# Substitutions in an antibody Fv against arsenate reductase

The surface covered by this antibody Fv consisted mostly of loops, with an exposed acidic stretch lying near several basic side chains. It belonged to an arsenate reductase from candidate-phyla bacteria. All structures and outcomes here were computed, and none was confirmed by experiment.

Target sequence: MRAILYDKSCDCPASELARRALADARVDFESRSLEAHPVDRDGALRLARGAKRFLVKTGAGFVRRDAVEEPVSDAQALDWLLHEDGLLRVPVLVWGDLLVRGYTDELYARALAEPPAPS

Starting Fv: VH: EVQLVESGGGLVQPGGSLRLSCAASGFTFDRYSMNWVRQAPGKGLEWVSYIYDDSDYIYYADSVKGRFTISRDNAKNSLYLQMNSLRAEDTAVYYCARLRLSVYPRPGADPGAYWGQGTLVTVSS VL: DIVMTQSPLSLPVTPGEPASISCRSSQSVLTIQNKNRLDWYLQKPGQSPQLLIYLASNRASGVPDRFSGSGSGTDFTLKISRVEAEDVGVYYCMQSRSKPTFGQGTRLEIK

Modelled complex:
């Protein structure tokens, strides 16, 4: 199952680390740069509604959310996914039903340890 | 009440270094991008750098790129600017500022912008 | 970088009279979210800048209603319906569609 990494091509250390982590783990993925393909409010909501599992960076840690057990409201999705400039908070990894927002070593270790759900 | 208080300015020779600090209070610091803006004596405002709320994105004006480093410590509600290889044209009052406004304000989001009082950096031999 | 050009650069005004300041950008400041990322600031003598108008037309908290902003894309105007002595200072437009840039400033003085 091919992953999609929403990222920035430059001036984003977290995007660079995310790309490196996926490459090192030999995950088949496509980068979709925010510079070329901006993702706004409606796009962010569409991504959130397509996901069943969330891993979202929060300060020094992260939140793990099962959206089947506890649905994610539009307000919560926008708080997690949208930067104040109205664009997606990259990096965002979409991998099957998993959505990962942000980068830390621990966050990506968790994401890579959880198998993608079959479609 | 939102407060931004800069410190660390002073007199330094060309080629020298200086570290500016900004203490923030009265708002949820880790939810906002932060900026440095400078104003040379008798001149207009010049944006210097900004950093996203979780430090994921960092941007610099071309005039300072490679010489200045912005950083933040959200646990201490603090913003920093490390200035290296200083030049006479870097002489200015340096402001810590919250400039960027949300285009989609969340409920309870504050659309305001706030500036500190500034700290003077003088680069002179 | 987006260049911001203000007009006039010096604006002497009789108290009680209206004032108008133009700001033009070298590229559109309108985002894909259909918002104009154009703010107006006032720097009073000896003070830090303060926000007057954000997103082209919204007054910041505590700003008197004699201040209004208008415009879209590349062409923006700040109006003061009746200038008061406390309005003296330098007015800046700033775009944040990209790396922030300021206009040169308009010095408003009482004549």
């Amino acid at each position: 199952m091919r992953a999609i990494l929403y990222d920035k091509s430059c001036d984003c250390p977290a995007s660079e680390l995310a790309r490196r982590a996926l490459a090192d783990a030999r995950v088949d993925f496509e980068s979709r740069s925010l510079e070329a393909h901006p993702v706004d409010r409606d796009g962010a909501l569409r991504l959130a509604r397509g996901a069943k599992r969330f891993l979202v960076k929060t300060g020094a840690g992260f939140v793990r959310r099962d959206a089947v057990e506890e649905p994610v409201s539009d307000a919560q999705a926008l708080d997690w996914l949208l930067h104040e400039d109205g664009l997606l908070r990259v990096p965002v990894l979409v991998w099957g039903d998993l959505l990962v927002r942000g980068y830390t070593d621990e966050l990506y270790a968790r994401a890579l340890a959880e198998p993608p759900a079959p479609s | 009440e939102v407060q931004l208080v800069e410190s660390g300015g002073g007199l330094v020779q060309p080629g020298g270094s200086l570290r500016l600090s900004c203490a923030a209070s009265g708002f949820t610091f880790d939810r906002y991008s932060m900026n440095w803006v400078r104003q040379a004596p008798g001149k207009g405002l010049e944006w210097v750098s900004y950093i996203y709320d979780d430090s994921d994105y960092i941007y610099y004006a071309d005039s300072v790129k490679g010489r200045f480093t912005i950083s933040r410590d959200n646990a201490k509600n603090s913003l920093y600017l490390q200035m290296n290889s200083l030049r006479a044209e870097d002489t200015a009052v340096y402001y810590c500022a919250r400039l960027r406004l949300s285009v989609y304000p969340r409920p309870g989001a504050d659309p305001g912008a706030y500036w500190g009082q500034g700290t003077l950096v003088t680069v002179s031999s | 970088d987006i260049v911001m050009t203000q007009s006039p650069l010096s604006l002497p005004v009789t108290p009680g009279e209206p004032a108008s300041i133009s700001c033009r950008s070298s590229q559109s400041v309108l985002t894909i979210q259909n918002k104009n990322r154009l703010d107006w600031y006032l720097q009073k003598p000896g003070q830090s800048p303060q926000l007057l108008i954000y997103l082209a037309s919204n007054r910041a908290s505590g700003v008197p209603d004699r201040f209004s902003g208008s415009g879209s894309g590349t062409d923006f105007t700040l109006k003061i319906s009746r200038v008061e002595a406390e309005d003296v200072g330098v007015y800046y437009c700033m775009q944040s569609r990209s790396k922030p840039t300021f206009g040169q400033g308009t010095r408003l003085e009482i004549k």

Residues are numbered sequentially along each chain, not by an antibody scheme. In the starting model, CDR-H1, CDR-H3 and CDR-L1 gathered around the target loop from Leu82 to Leu87, while aspartates in CDR-H2 faced target Lys57, Arg89 and Arg101. Each variant was compared with the reference, the best design up to that point.

## Heavy Ser33→Arg

Heavy Ser33→Arg, in CDR-H1, was predicted to diminish binding. The serine had hydrogen-bonded to target His83 and Glu84, whereas the variant could not be placed reliably. Arginine was probably too long for so close an approach, despite the acid nearby.

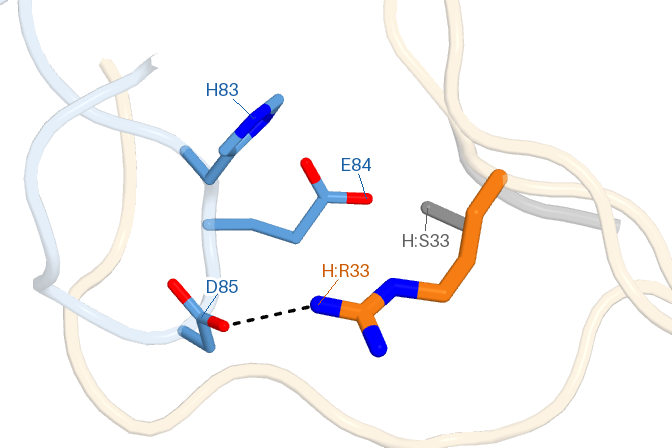
Heavy Ser33→Arg, with the old side chain in gray, the new one in orange, and target His83, Glu84 and Asp85 in blue. Each close-up shows one of several predicted models, with close polar atoms joined by dashes; a bond that most other predictions lack is treated as absent in the text.

## Heavy Tyr52→Phe

Computed binding went down with heavy Tyr52→Phe. This CDR-H2 tyrosine had rested against target His83 and hydrogen-bonded to target Asp85. Losing the hydroxyl was the likely cost, although the new complex was too uncertain to show it.

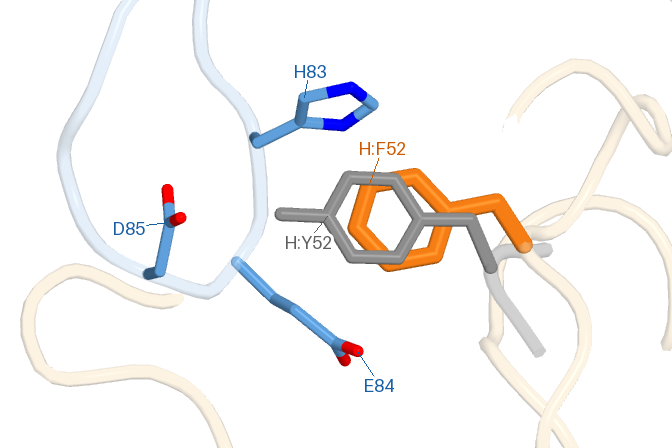
Heavy Tyr52→Phe beside target His83, Glu84 and Asp85.

## Heavy Asp54→Phe

Heavy Asp54→Phe was predicted to be deleterious. The CDR-H2 aspartate had formed salt bridges with target Arg89 and Arg101. No dependable arrangement emerged with phenylalanine, whose bulky, uncharged ring presumably suited this basic patch poorly.

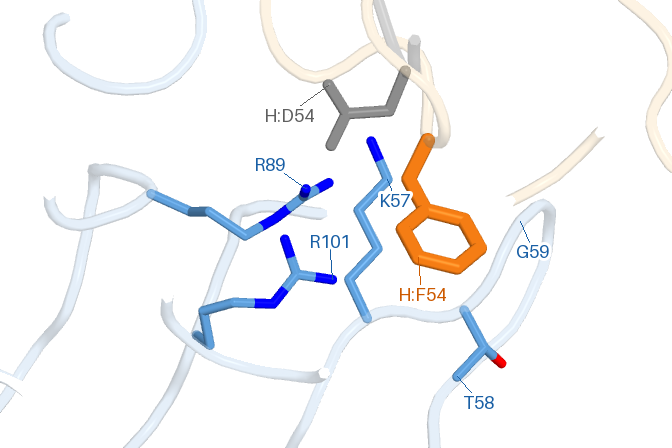
Heavy Asp54→Phe with target residues including Lys57, Arg89 and Arg101.

## Heavy Tyr104→Asp

In CDR-H3, heavy Tyr104→Asp was expected to hurt. The ring had lain against target Arg41, Leu82 and Gly86, and the variant's contacts were unresolved. Aspartate could in principle pair with the arginine, but it probably gave up too much packing surface.

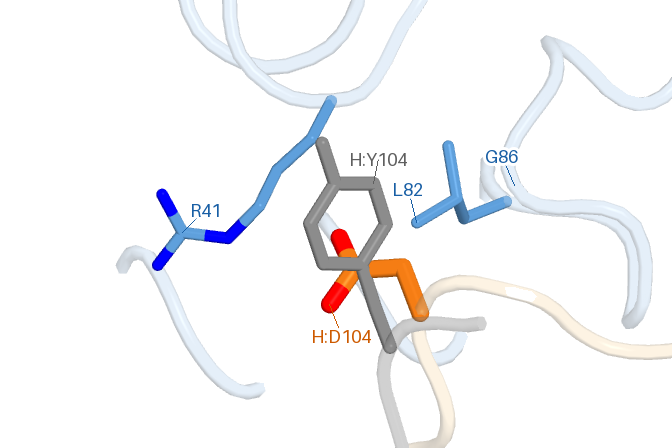
Heavy Tyr104→Asp near target Arg41, Leu82 and Gly86.

## Heavy Asp53→Gly

Heavy Asp53→Gly was predicted to be harmful. It removed a CDR-H2 salt bridge to target Arg89 and left the Fv's placement in doubt. Both the missing charge and a more flexible backbone may have contributed.

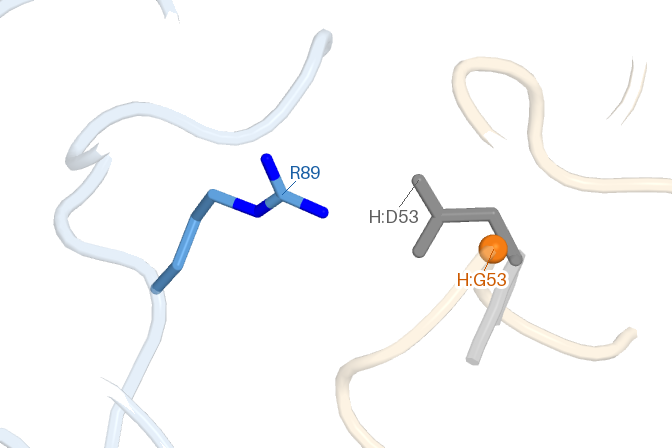
Heavy Asp53→Gly and target Arg89.

## Heavy Arg100→Pro

Heavy Arg100→Pro was predicted to be neutral and was not kept. The CDR-H3 arginine had leaned on target Glu84. Proline made no lasting contact, and light Ile32 also lost touch with target Leu87, so these contacts apparently mattered little.

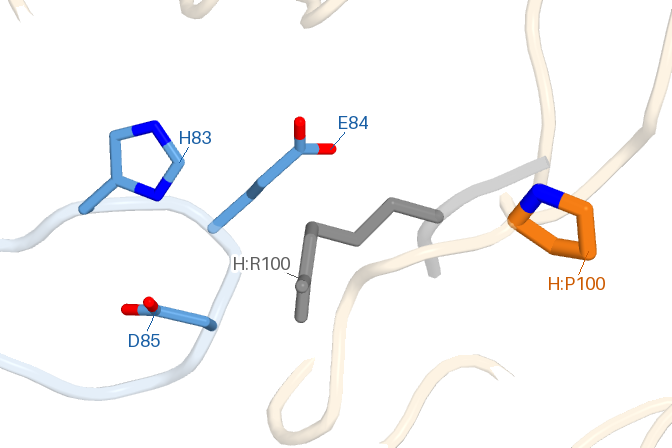
Heavy Arg100→Pro with target His83, Glu84 and Asp85.

## Heavy Asp56→Gly

With heavy Asp56→Gly, computed binding went down sharply. This CDR-H2 aspartate had touched target Ala14 and formed a salt bridge with target Lys57. The variant gave no trustworthy geometry, but losing the carboxylate plausibly unsettled the loop's fit to the basic patch.

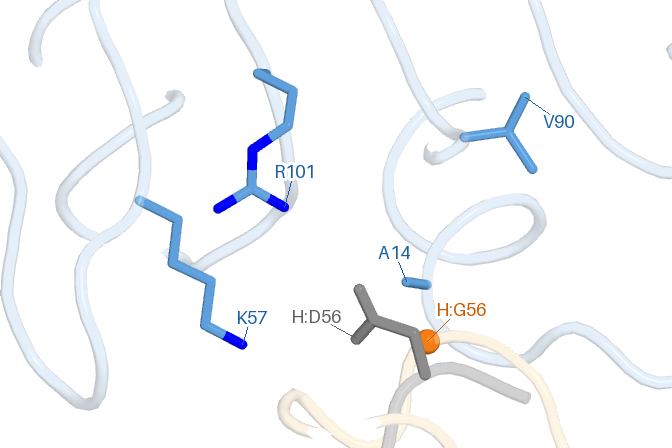
Heavy Asp56→Gly among target Ala14, Lys57, Val90 and Arg101.

## Heavy Arg31→Leu

Heavy Arg31→Leu, in CDR-H1, was expected to hurt. The arginine had only grazed target Asp79, and the leucine variant could not be positioned with confidence. So faint a contact did not readily explain the loss.

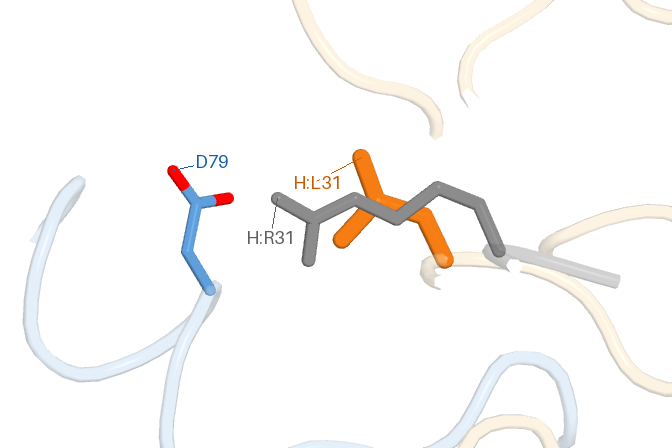
Heavy Arg31→Leu near target Asp79.

## Heavy Val103→His

Heavy Val103→His was predicted to diminish binding. The CDR-H3 valine had shared a main-chain hydrogen bond with target Glu84 and nestled against target Asp85. The larger, more polar histidine may have disturbed that close pairing, though its modelled position was unreliable.

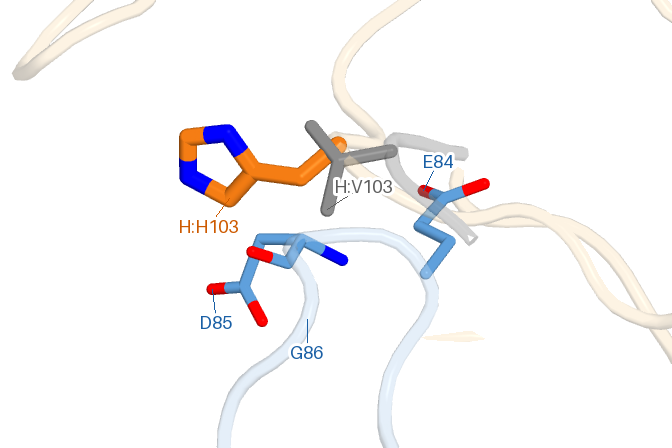
Heavy Val103→His, laid onto the earlier design's pose, with target Glu84, Asp85 and Gly86.

## Heavy Tyr104→Phe

Computed binding fell with heavy Tyr104→Phe. Phenylalanine retained the ring that had met target Arg41, Leu82 and Gly86, yet no convincing complex resulted. Together with the aspartate variant, this suggested a need for the whole tyrosine, although no hydrogen bond to the target explained the hydroxyl's role.

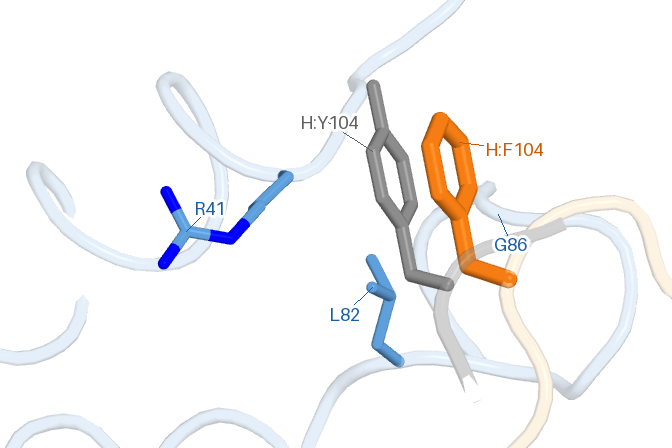
Heavy Tyr104→Phe beside target Arg41, Leu82 and Gly86.

## Heavy Ser102→Arg

Heavy Ser102→Arg was predicted to boost binding greatly, and this variant replaced the starting design as the reference. Both serine and arginine lay against target Glu84 from CDR-H3, but a long, positive side chain probably complemented the acidic loop better.

The interface also shifted. Heavy Tyr52 gained a hydrogen bond to the backbone of target Glu84 and settled against that residue and target Arg89. Heavy Tyr57 drew away from target Lys8 and Cys12, and heavy Tyr59 from target Asp11.

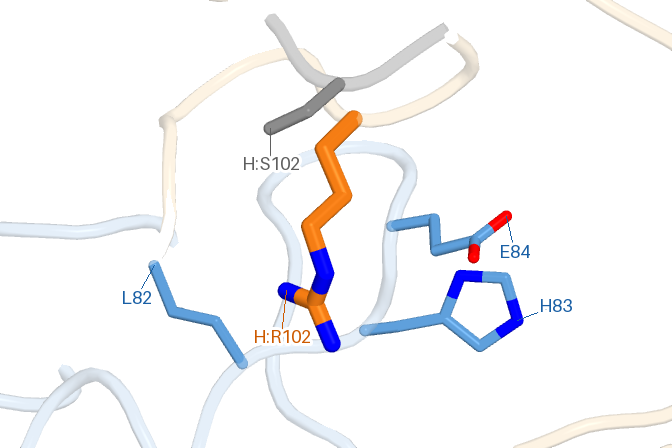
Heavy Ser102→Arg with target Leu82, His83 and Glu84.

## Heavy Asp56→Glu

Heavy Asp56→Glu was predicted to be harmful. In the new reference, the aspartate formed salt bridges with target Arg89 and Arg101. Glutamate merely brushed these and target Ala14, Val90 and Pro91, while heavy Arg106 gained contact with target Asp79. Since the charge was unchanged, side-chain length seemed to matter here as well.

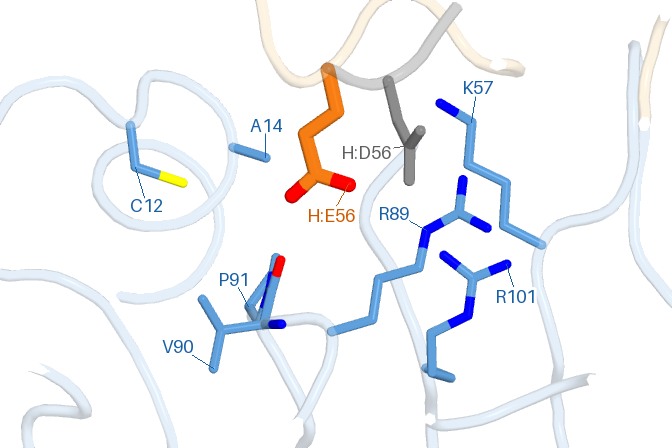
Heavy Asp56→Glu among target residues including Ala14, Lys57, Arg89 and Arg101.

## Heavy Ala113→Asp

Heavy Ala113→Asp was expected to help, and it joined heavy Arg102 in the reference. Neither residue at this position, near the base of CDR-H3, made a persistent contact with the target. The contacts therefore left the gain unexplained, though an effect on loop conformation was possible.

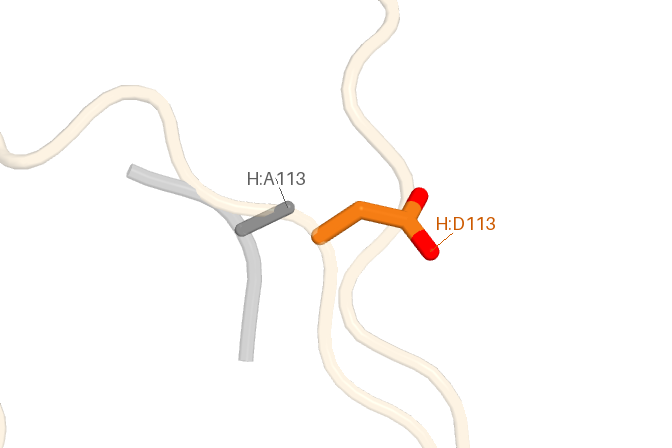
Heavy Ala113→Asp, with no target residue close enough to be drawn.

## Light Thr31→Tyr

Computed binding went up substantially with light Thr31→Tyr, which was carried forward too. The CDR-L1 threonine had no stable partner on the target, whereas tyrosine hydrogen-bonded to the backbone of target Asp85, presumably through its longer reach.

Elsewhere, new hydrogen bonds linked heavy Tyr50 to target His83 and heavy Tyr57 to the backbone of target Leu88, and heavy Val103 met target Gly86. Heavy Asp54 lost its backbone hydrogen bond to target Lys57 and its salt bridge with target Arg101, and light Ile32 left target Pro38. A closer fit around the central loop apparently outweighed those losses.

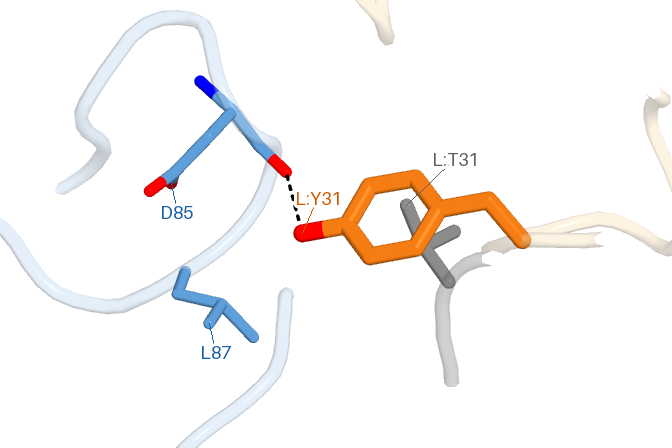
Light Thr31→Tyr near target Asp85 and Leu87.

## Heavy Arg31→Leu on the updated reference

On this background, heavy Arg31→Leu was predicted to be strongly deleterious. The arginine now formed a salt bridge with target Asp79, and leucine found no consistent contact. That better-developed pairing may explain why the substitution cost more than it had in the starting design.

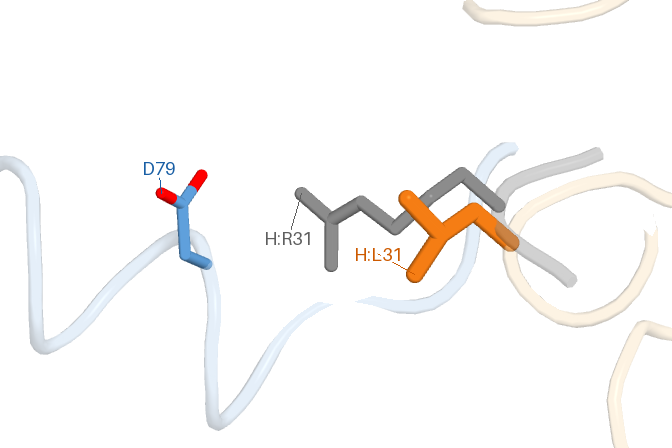
Heavy Arg31→Leu and target Asp79.

## Heavy Ser102→Arg, heavy Ala113→Asp and light Thr31→Tyr together

The best design combined these three substitutions. Its predicted binding was far better than that of the starting Fv, and its interface was modelled with confidence.

Final Fv: VH: EVQLVESGGGLVQPGGSLRLSCAASGFTFDRYSMNWVRQAPGKGLEWVSYIYDDSDYIYYADSVKGRFTISRDNAKNSLYLQMNSLRAEDTAVYYCARLRLRVYPRPGADPGDYWGQGTLVTVSS VL: DIVMTQSPLSLPVTPGEPASISCRSSQSVLYIQNKNRLDWYLQKPGQSPQLLIYLASNRASGVPDRFSGSGSGTDFTLKISRVEAEDVGVYYCMQSRSKPTFGQGTRLEIK

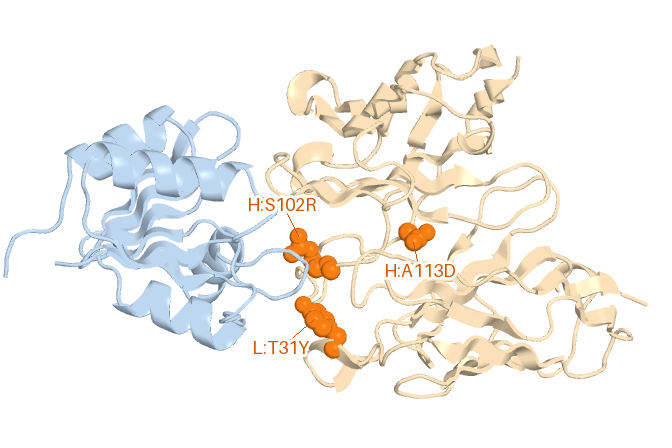
The whole final complex, with the target in pale blue, the binder in pale orange, and side chains that differ from the start as orange spheres.

Overall, the predictions favored a close fit around target His83 to Gly86. That meant a small hydrogen-bonding residue at heavy 33, arginine at heavy 102, compact valine at heavy 103, and tyrosines at heavy 52, heavy 104 and light 31. Alongside, they favored matched charges: aspartates at heavy 53, 54 and 56 facing the patch around target Arg89, and arginine at heavy 31 facing target Asp79. Aspartate at heavy 113 was preferred without steady target contact, and heavy 100 tolerated proline.

The changes to avoid, on these predictions, were adding bulk at heavy 33 or 103, removing the tyrosine hydroxyl at heavy 52 or 104, neutralizing heavy 31 or the CDR-H2 aspartates, and lengthening the acid at heavy 56.